Q: The target is an ASCH domain-containing protein from the Terrabacteria group: MIISERTAQFGWEDDDGRGMRIIRMIMDGSKTATCSPMFSYTEDELAEIYANKDQIVTVIDKDERPWCNIRMLDVFETPFGDPDPRLVSGEGAGEDAEKFRQDHRLEWKDWFEEQGYALTEQMMLVAEVFELVEVAE

The starting nanobody, numbered sequentially, is: QVQLAESGGGLVQPGGSLRLSCSASGGSSVFAVMGWYRQAPGKQRELVASIITVGGETTNYADSVKGRFTISRDNVEKRVYLEMNNLKPEDTAVYYCNAFFRGALYWGQGTQVTVSS

Computed backbone of the complex, before any changes:
Amino acid sequence: MIISERTAQFGWEDDDGRGMRIIRMIMDGSKTATCSPMFSYTEDELAEIYANKDQIVTVIDKDERPWCNIRMLDVFETPFGDPDPRLVSGEGAGEDAEKFRQDHRLEWKDWFEEQGYALTEQMMLVAEVFELVEVAE
Amino acid sequence: QVQLAESGGGLVQPGGSLRLSCSASGGSSVFAVMGWYRQAPGKQRELVASIITVGGETTNYADSVKGRFTISRDNVEKRVYLEMNNLKPEDTAVYYCNAFFRGALYWGQGTQVTVSS
């Protein structure tokens, strides 16, 4: 597998294996999208993410080990309360936008409560939609 | 890889001051959402201060530190600071730098602050 200069990292210290579970879902085809709150990106980070459109990106773990290559098909913004169907299905919720929202409310709950931020339906997400190209040998 | 490193902790007398520093590495120079948390022995970790820089700079402080602590960032030096003034014994804790990036929280290893006469 050819390693791209463009990378997407999943996993962090003490993540209880979540990063690797995400990578396995990408490699088995069950995960074809990801998202984060738009406010969690700097302008430079947003520019880099948008520059990945139509590019090959290498998926790496917390130790920077490469696992697979994906092609970034689209990068776009979508509201949390009315999420784009490609994001909903790509995150494993099928056509169930409410399941998508509840899963992410649980994932981000502690952060929002600690910061005093309301997780509202108007909150903008940055979504990345991709396809698996190659798994590392 | 995202790595956060704290410095500037130590022993100080009540009424004293300390300045904590946090550096970030691994991609972006400084993340859009960063903060300081603290944990005293036998207590839960609590937010001390946070700074969010998207669409302008927004700071948030725990009530117990308002008016005494100031969070700031330096994009040239790629650091986030916590200026702590008028320190009290109840401020004794391990202080952690934190970043929120791509839906996940990243933590430093912590720096000890001890306020004692």

A: All structures and outcomes here come from computational prediction, and real binding may differ.

Q: In the nanobody, Phe31 in CDR1 grazes the target's Thr42 and Glu45, and Val54 in CDR2 rests on its Phe39. Is predicted binding lost with Phe31Pro and Val54Gly?

A: No, it's about the same, and the starting design remains the template, the one to beat. Pro31 brushes the target's Glu45, and Gly54 its Phe39 and Tyr41. Neither original side chain seems essential.

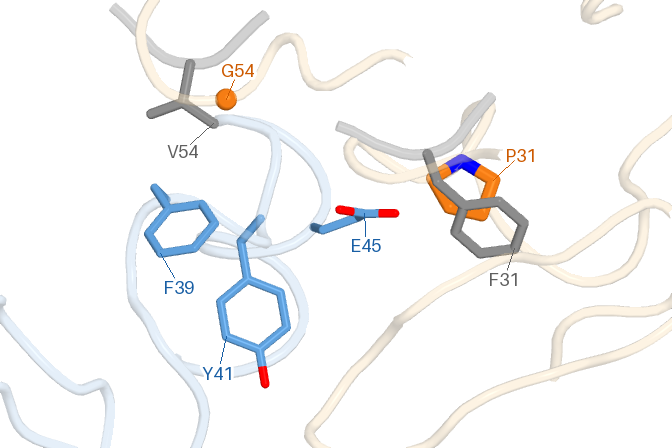
Val54Gly and Phe31Pro near the target's Phe39, Tyr41 and Glu45, with old side chains gray, new ones orange and target residues blue. Throughout, dashed lines are the polar contacts of just the one model drawn; a bond that most other predictions lack is treated as absent in the text.

Q: In CDR3, Phe101 lies against the target's Tyr41 and Glu45. Arg102 contacts its Tyr41, hydrogen-bonds through backbone to Ser36 and forms a salt bridge with Glu128. Would Phe101Ser with Arg102Thr be expected to help or hurt?

A: Hurt. The model finds no reliable placement for this variant. Two short side chains probably cannot replace the packing and the charge pair.

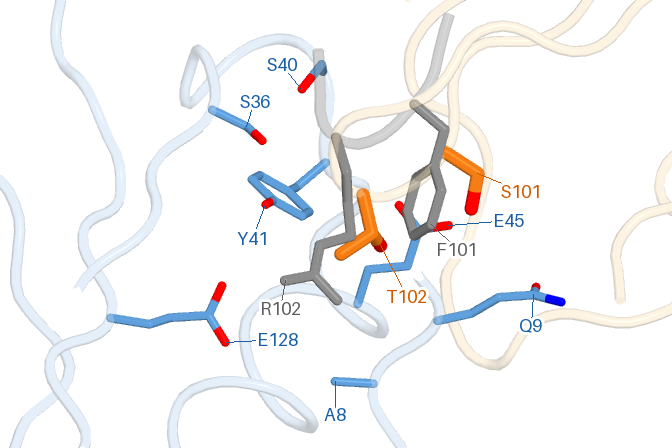
Arg102Thr and Phe101Ser, laid onto the template's pose, near the target's Ser36, Tyr41, Glu45 and Glu128.

Q: Ser28 in CDR1 hydrogen-bonds to the target's Glu45, and Phe100 in CDR3 sits among its Pro37, Phe39, Ser40 and Trp111. Does the Ser28Arg, Phe100Ile variant enhance predicted binding?

A: No, it reduces it, and the pose becomes uncertain. Branched isoleucine may suit that aromatic patch less than a flat ring, though Arg28 could also be responsible.

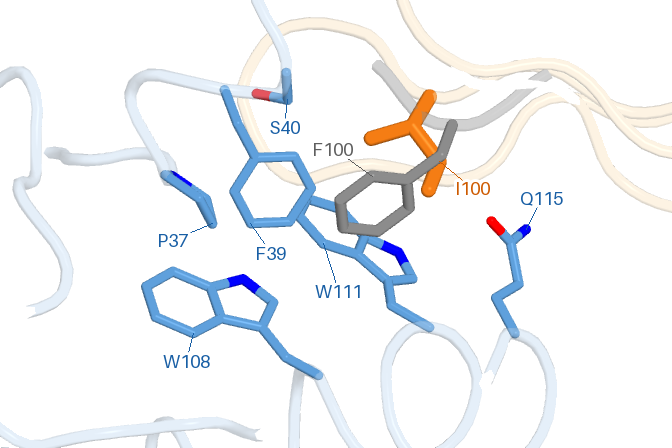
Phe100Ile beside the target's Pro37, Phe39, Trp108 and Trp111.

Q: Val54 touches the target's Phe39, and Leu105 in CDR3 its Trp111. Is modelled binding lost with Val54Phe and Leu105Ser?

A: No, there is a large gain, and this becomes the template. Phe54 covers the target's Met38 as well as Phe39, while Ser105 only skims Trp12 and Trp111. Framework Asn60 gains a hydrogen bond to the target's Gln115 and contact with Tyr117, which the nanobody's Ile52 leaves. A ring covering more hydrophobic surface is a plausible cause, but Ser105 may contribute.

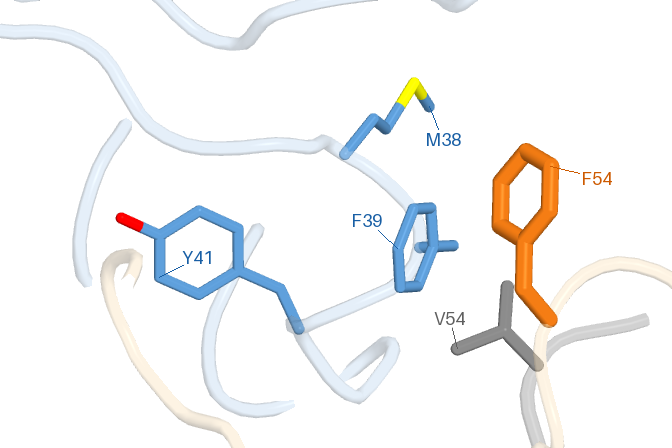
Val54Phe beside the target's Met38, Phe39 and Tyr41.

Q: Phe54 now lies on the target's Met38 and Phe39. In CDR3, Gly103 is close to its Ser36, Pro37, Glu107 and Trp108, and Ala104 leans on Trp12. Would Phe54Leu, Gly103Ser and Ala104Ser help or hurt in the model?

A: Hurt, severely, leaving no dependable pose. Position 103 may lack room for a side chain, but losing the ring at 54 or adding polarity at 104 could matter as much.

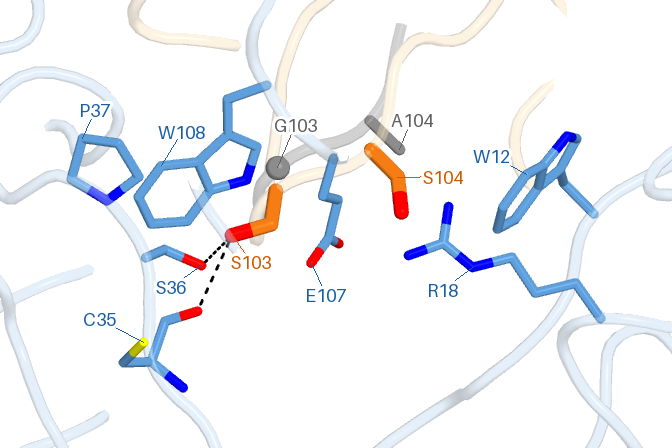
Gly103Ser and Ala104Ser near the target's Trp12, Ser36, Pro37, Glu107 and Trp108.

Q: Phe100 contacts the target's Phe39 and Trp111, and Arg102 its Tyr41 and Glu128. Does the Phe100Tyr, Arg102Trp variant enhance computed binding?

A: No, it reduces it sharply, and the nanobody cannot be placed with confidence. Tryptophan is bulky and has no charge to pair with Glu128, while tyrosine brings a hydroxyl into hydrophobic surroundings.

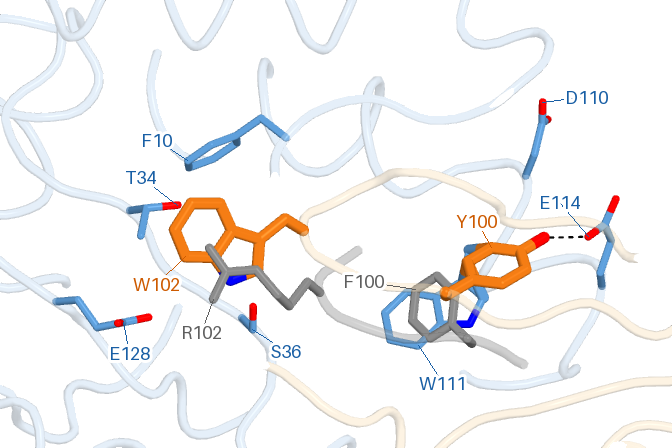
Arg102Trp and Phe100Tyr with the target's Ser36, Trp111, Glu114 and Glu128.

Q: Gly55 in CDR2 has no lasting target contact, and Phe101 rests against the target's Tyr41 and Glu45. Is predicted binding lost with Gly55Arg and Phe101Arg?

A: No, it's gained, and both changes enter the template. Arg101 forms a salt bridge with the target's Glu45, while Arg55 only brushes Met38. Giving that acid a positive partner is the likelier explanation, although the changes are not separated.

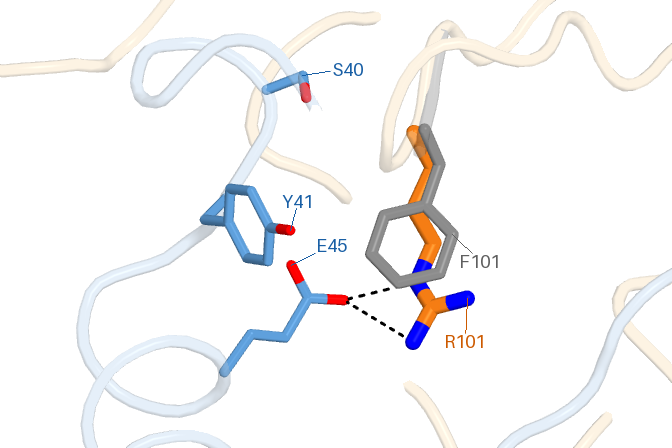
Phe101Arg beside the target's Ser40, Tyr41 and Glu45.

Q: In CDR1, Val30 grazes the target's Thr42, and Phe31 its Thr42 and Glu45. Ser105 lightly touches its Trp12 and Trp111. Would Val30Leu, Phe31Pro and Ser105Asp be expected to help or hurt?

A: Help, and all three are carried forward. The new residues remain peripheral, and some contacts disappear, including framework Tyr37's hydrogen bond to the target's Glu114. The contacts don't explain this gain.

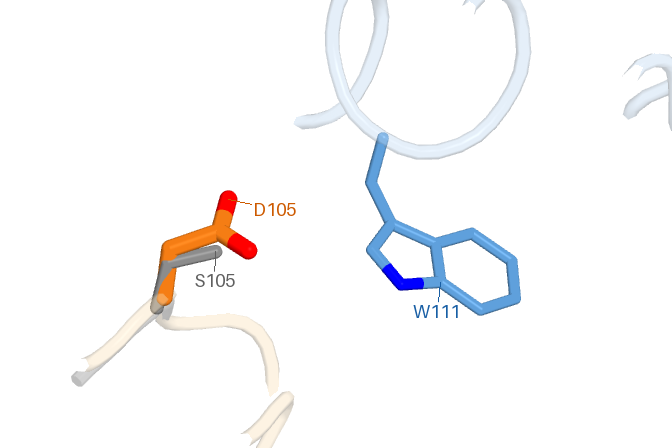
Ser105Asp near the target's Trp111.

Q: Ile52 in CDR2 now touches the target's Trp111, and Phe100 its Phe39, Ser40 and Trp111. Does the Ile52Leu, Phe100Tyr variant enhance predicted binding?

A: No, it reduces it. Tyr100 keeps the same neighbors, while Leu52 contacts the target's Phe39 instead of Trp111. The cost may come from the added hydroxyl or from poorer coverage of that tryptophan.

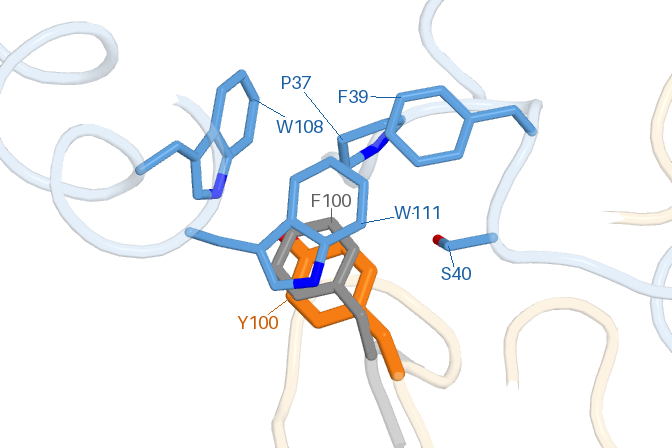
Phe100Tyr among the target's Pro37, Phe39, Ser40, Trp108 and Trp111.

Q: Arg101 pairs with the target's Glu45, and Ala104 sits against its Trp12. Is modelled binding lost with Arg101Leu and Ala104Lys?

A: Yes, it declines. Lys104 stays on the target's Trp12 and adds a salt bridge to Glu107, but Leu101 hardly reaches Glu45, and the nanobody's Arg102 loses its bridge to Glu128. The new charge pair apparently cannot make up for those lost.

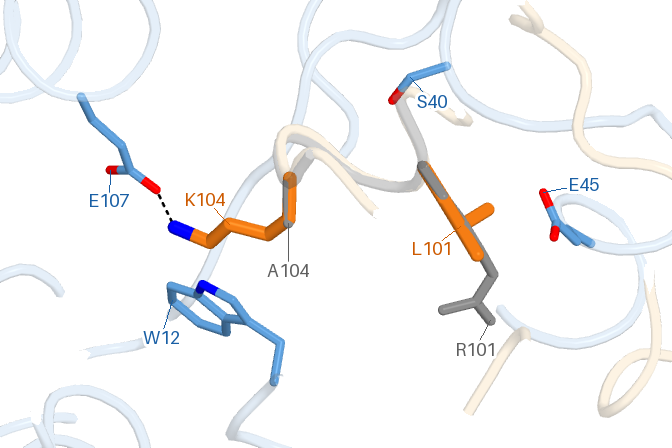
Arg101Leu and Ala104Lys with the target's Trp12, Ser40, Glu45 and Glu107.

Q: Val33 in CDR1 touches the target's Phe39 and Trp111, Phe54 its Met38 and Phe39, and Tyr106 in CDR3 skims its Trp12. Would Val33Ala, Phe54Tyr and Tyr106Leu help or hurt in the model?

A: Hurt, by a wide margin. Tyr54 keeps its neighbors and Leu106 settles against the target's Trp12, but Ala33 no longer reaches Trp111. The nanobody's Asn60 also loses a hydrogen bond to the target's Gln115 and its contact with Tyr117. Thinner packing on the tryptophan may be part of the cause.

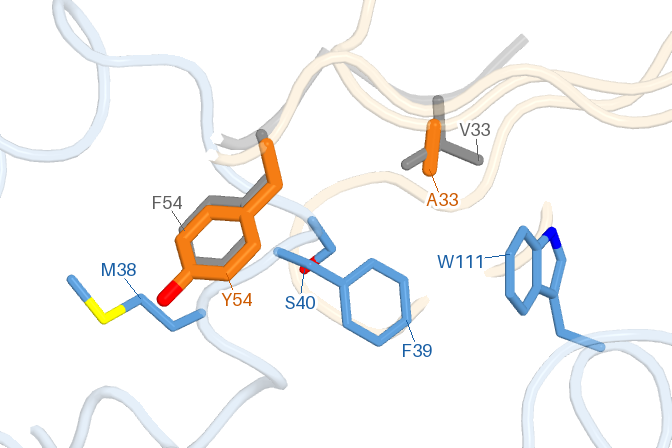
Phe54Tyr and Val33Ala near the target's Met38, Phe39 and Trp111.

Q: Val33 lies against the target's Phe39 and Trp111, Ser50 in CDR2 hydrogen-bonds to its Gln115, and Tyr106 grazes its Trp12. Does the Val33Glu, Ser50Thr, Tyr106His variant enhance computed binding?

A: No, it reduces it greatly, and no trustworthy pose emerges. Burying an acid against two aromatic rings is probably costly, though the other changes may add to the loss.

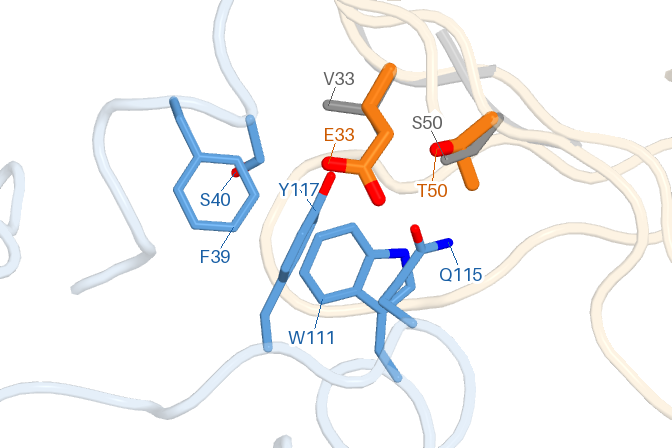
Val33Glu and Ser50Thr, laid onto the template's pose, near the target's Phe39, Trp111, Gln115 and Tyr117.

Q: Pro31 makes light contact with the target's Thr42, and Tyr106 with its Trp12. Is predicted binding lost with Pro31Leu and Tyr106Leu?

A: Yes, it declines. Leu31 brushes the target's Thr42 and Glu45, and Leu106 presses on Trp12, while the nanobody's Arg101 loses its close packing against the target's Glu45. That packing also vanishes in the earlier Leu106 variant, so this change may subtly disturb CDR3.

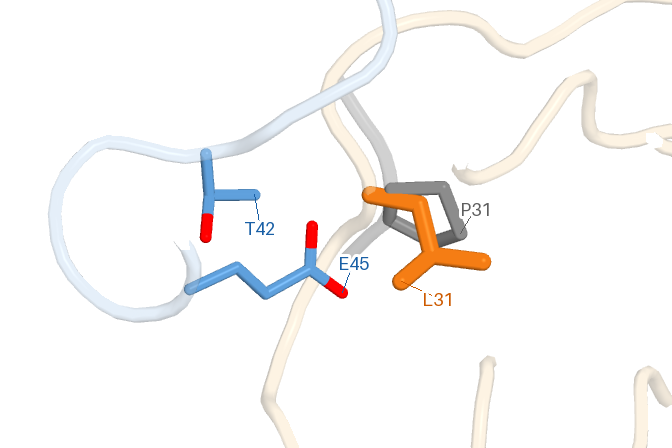
Pro31Leu near the target's Thr42 and Glu45.

Q: Ser50 hydrogen-bonds to the target's Gln115, and Arg101 both lies against its Glu45 and pairs with the charge. Would Ser50Gln with Arg101Lys be expected to help or hurt?

A: Hurt, substantially, although the hydrogen bond and salt bridge both survive. Lys101 lacks arginine's packing, framework Arg45 and Leu47 lose the target's Glu114, and Ile52 moves from the target's Trp111 to Tyr117. The longer Gln50 may push this face of the nanobody out of place.

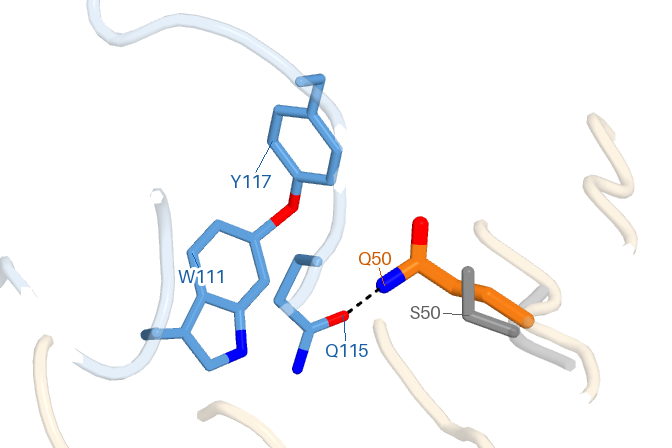
Ser50Gln beside the target's Trp111, Gln115 and Tyr117.

Q: Phe100 nestles against the target's Phe39, Ser40 and Trp111, with Arg101 paired to its Glu45. Does the Phe100Leu, Arg101His variant enhance predicted binding?

A: No, it reduces it steeply, and the placement is unreliable. Leucine lacks a flat aromatic face, and histidine is shorter than arginine and mostly neutral, so both contacts probably suffer.

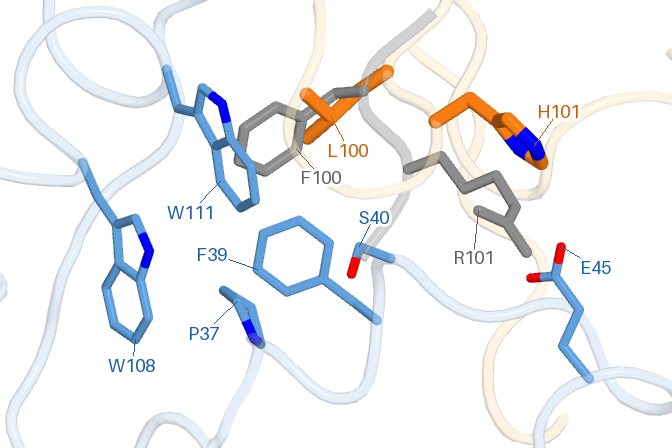
Phe100Leu and Arg101His near the target's Phe39, Ser40, Glu45 and Trp111.

Q: Leu30 just reaches the target's Thr42, and Arg101 bridges to its Glu45. Is modelled binding lost with Leu30Val and Arg101Trp?

A: Yes, it declines. Val30 keeps the light contact, and Trp101 lies against the target's Glu45 and hydrogen-bonds to it, but without a charge pair. Neighboring Arg102 loses backbone hydrogen bonds with the target's Ser36 and Ser40 and its contact with Ile49, suggesting that the bulky ring displaces the loop.

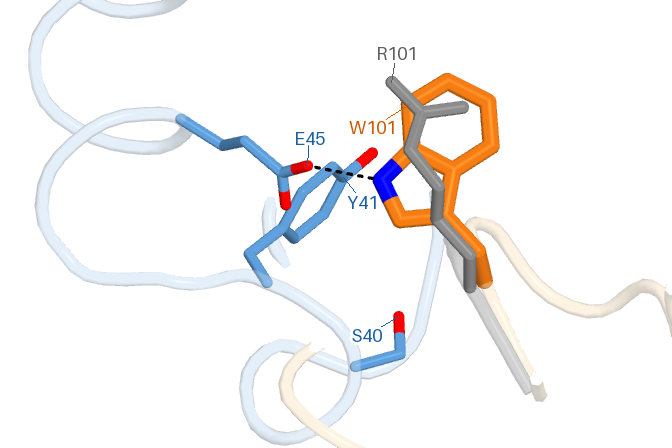
Arg101Trp beside the target's Ser40, Tyr41 and Glu45.

Q: Ser50 bonds to the target's Gln115. Arg102 makes backbone hydrogen bonds with its Ser36 and Ser40, lies along Tyr41 and Ile49, and pairs with Glu128. Would Ser50His with Arg102Val help or hurt in the model?

A: Hurt, heavily, and the pose shifts. His50 still bonds to the target's Gln115, but Val102 ends up against Pro37, Trp108 and Trp111. The nanobody's Val33 loses the target's Trp111, and its Arg45 and Leu47 lose Glu114. Removing the arginine anchor, crowding position 50, or both could explain the move.

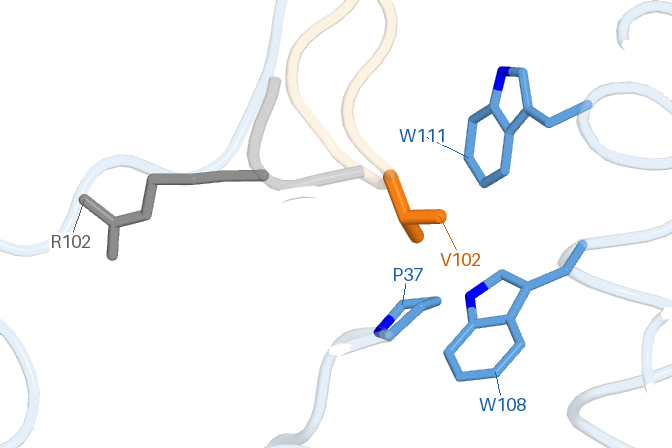
Arg102Val, with the old binder laid onto the new pose, near the target's Pro37, Trp108 and Trp111.

Q: Which design comes out best?

A: The current template, which carries Val30Leu, Phe31Pro, Val54Phe, Gly55Arg, Phe101Arg and Leu105Asp relative to the start. It is predicted to bind far better, with a confidently modelled interface: QVQLAESGGGLVQPGGSLRLSCSASGGSSLPAVMGWYRQAPGKQRELVASIITFRGETTNYADSVKGRFTISRDNVEKRVYLEMNNLKPEDTAVYYCNAFRRGADYWGQGTQVTVSS

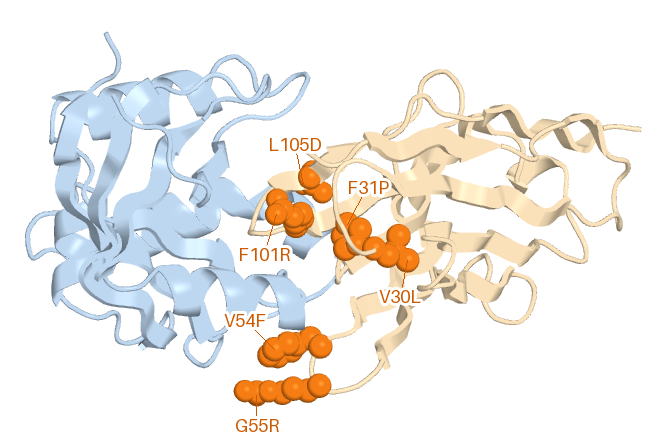
The whole final complex, with the target pale blue, the binder pale orange and side chains that differ from the start as orange spheres.

Q: What does this target want from a binder?

A: The predictions favor hydrophobic cover for the target's Met38, Phe39 and Trp111, supplied by the nanobody's Val33, Ile52, Phe54 and Phe100. They favor arginines at 101 and 102 to meet the target's Glu45 and Glu128, with Gly103 bonding through backbone to its Ser40 and Trp108, and Ala104 against its Trp12. A small Ser50, together with Tyr37, Arg45, Leu47 and Asn60, suits the target's Glu114, Gln115 and Tyr117.

They disfavor variants that replace Phe100 or either CDR3 arginine, enlarge Ser50, or shrink or charge Val33, and an extra contact on the target's Trp12 or Glu107 does not ensure a gain. Because every variant combines changes, these preferences for single positions remain inferences.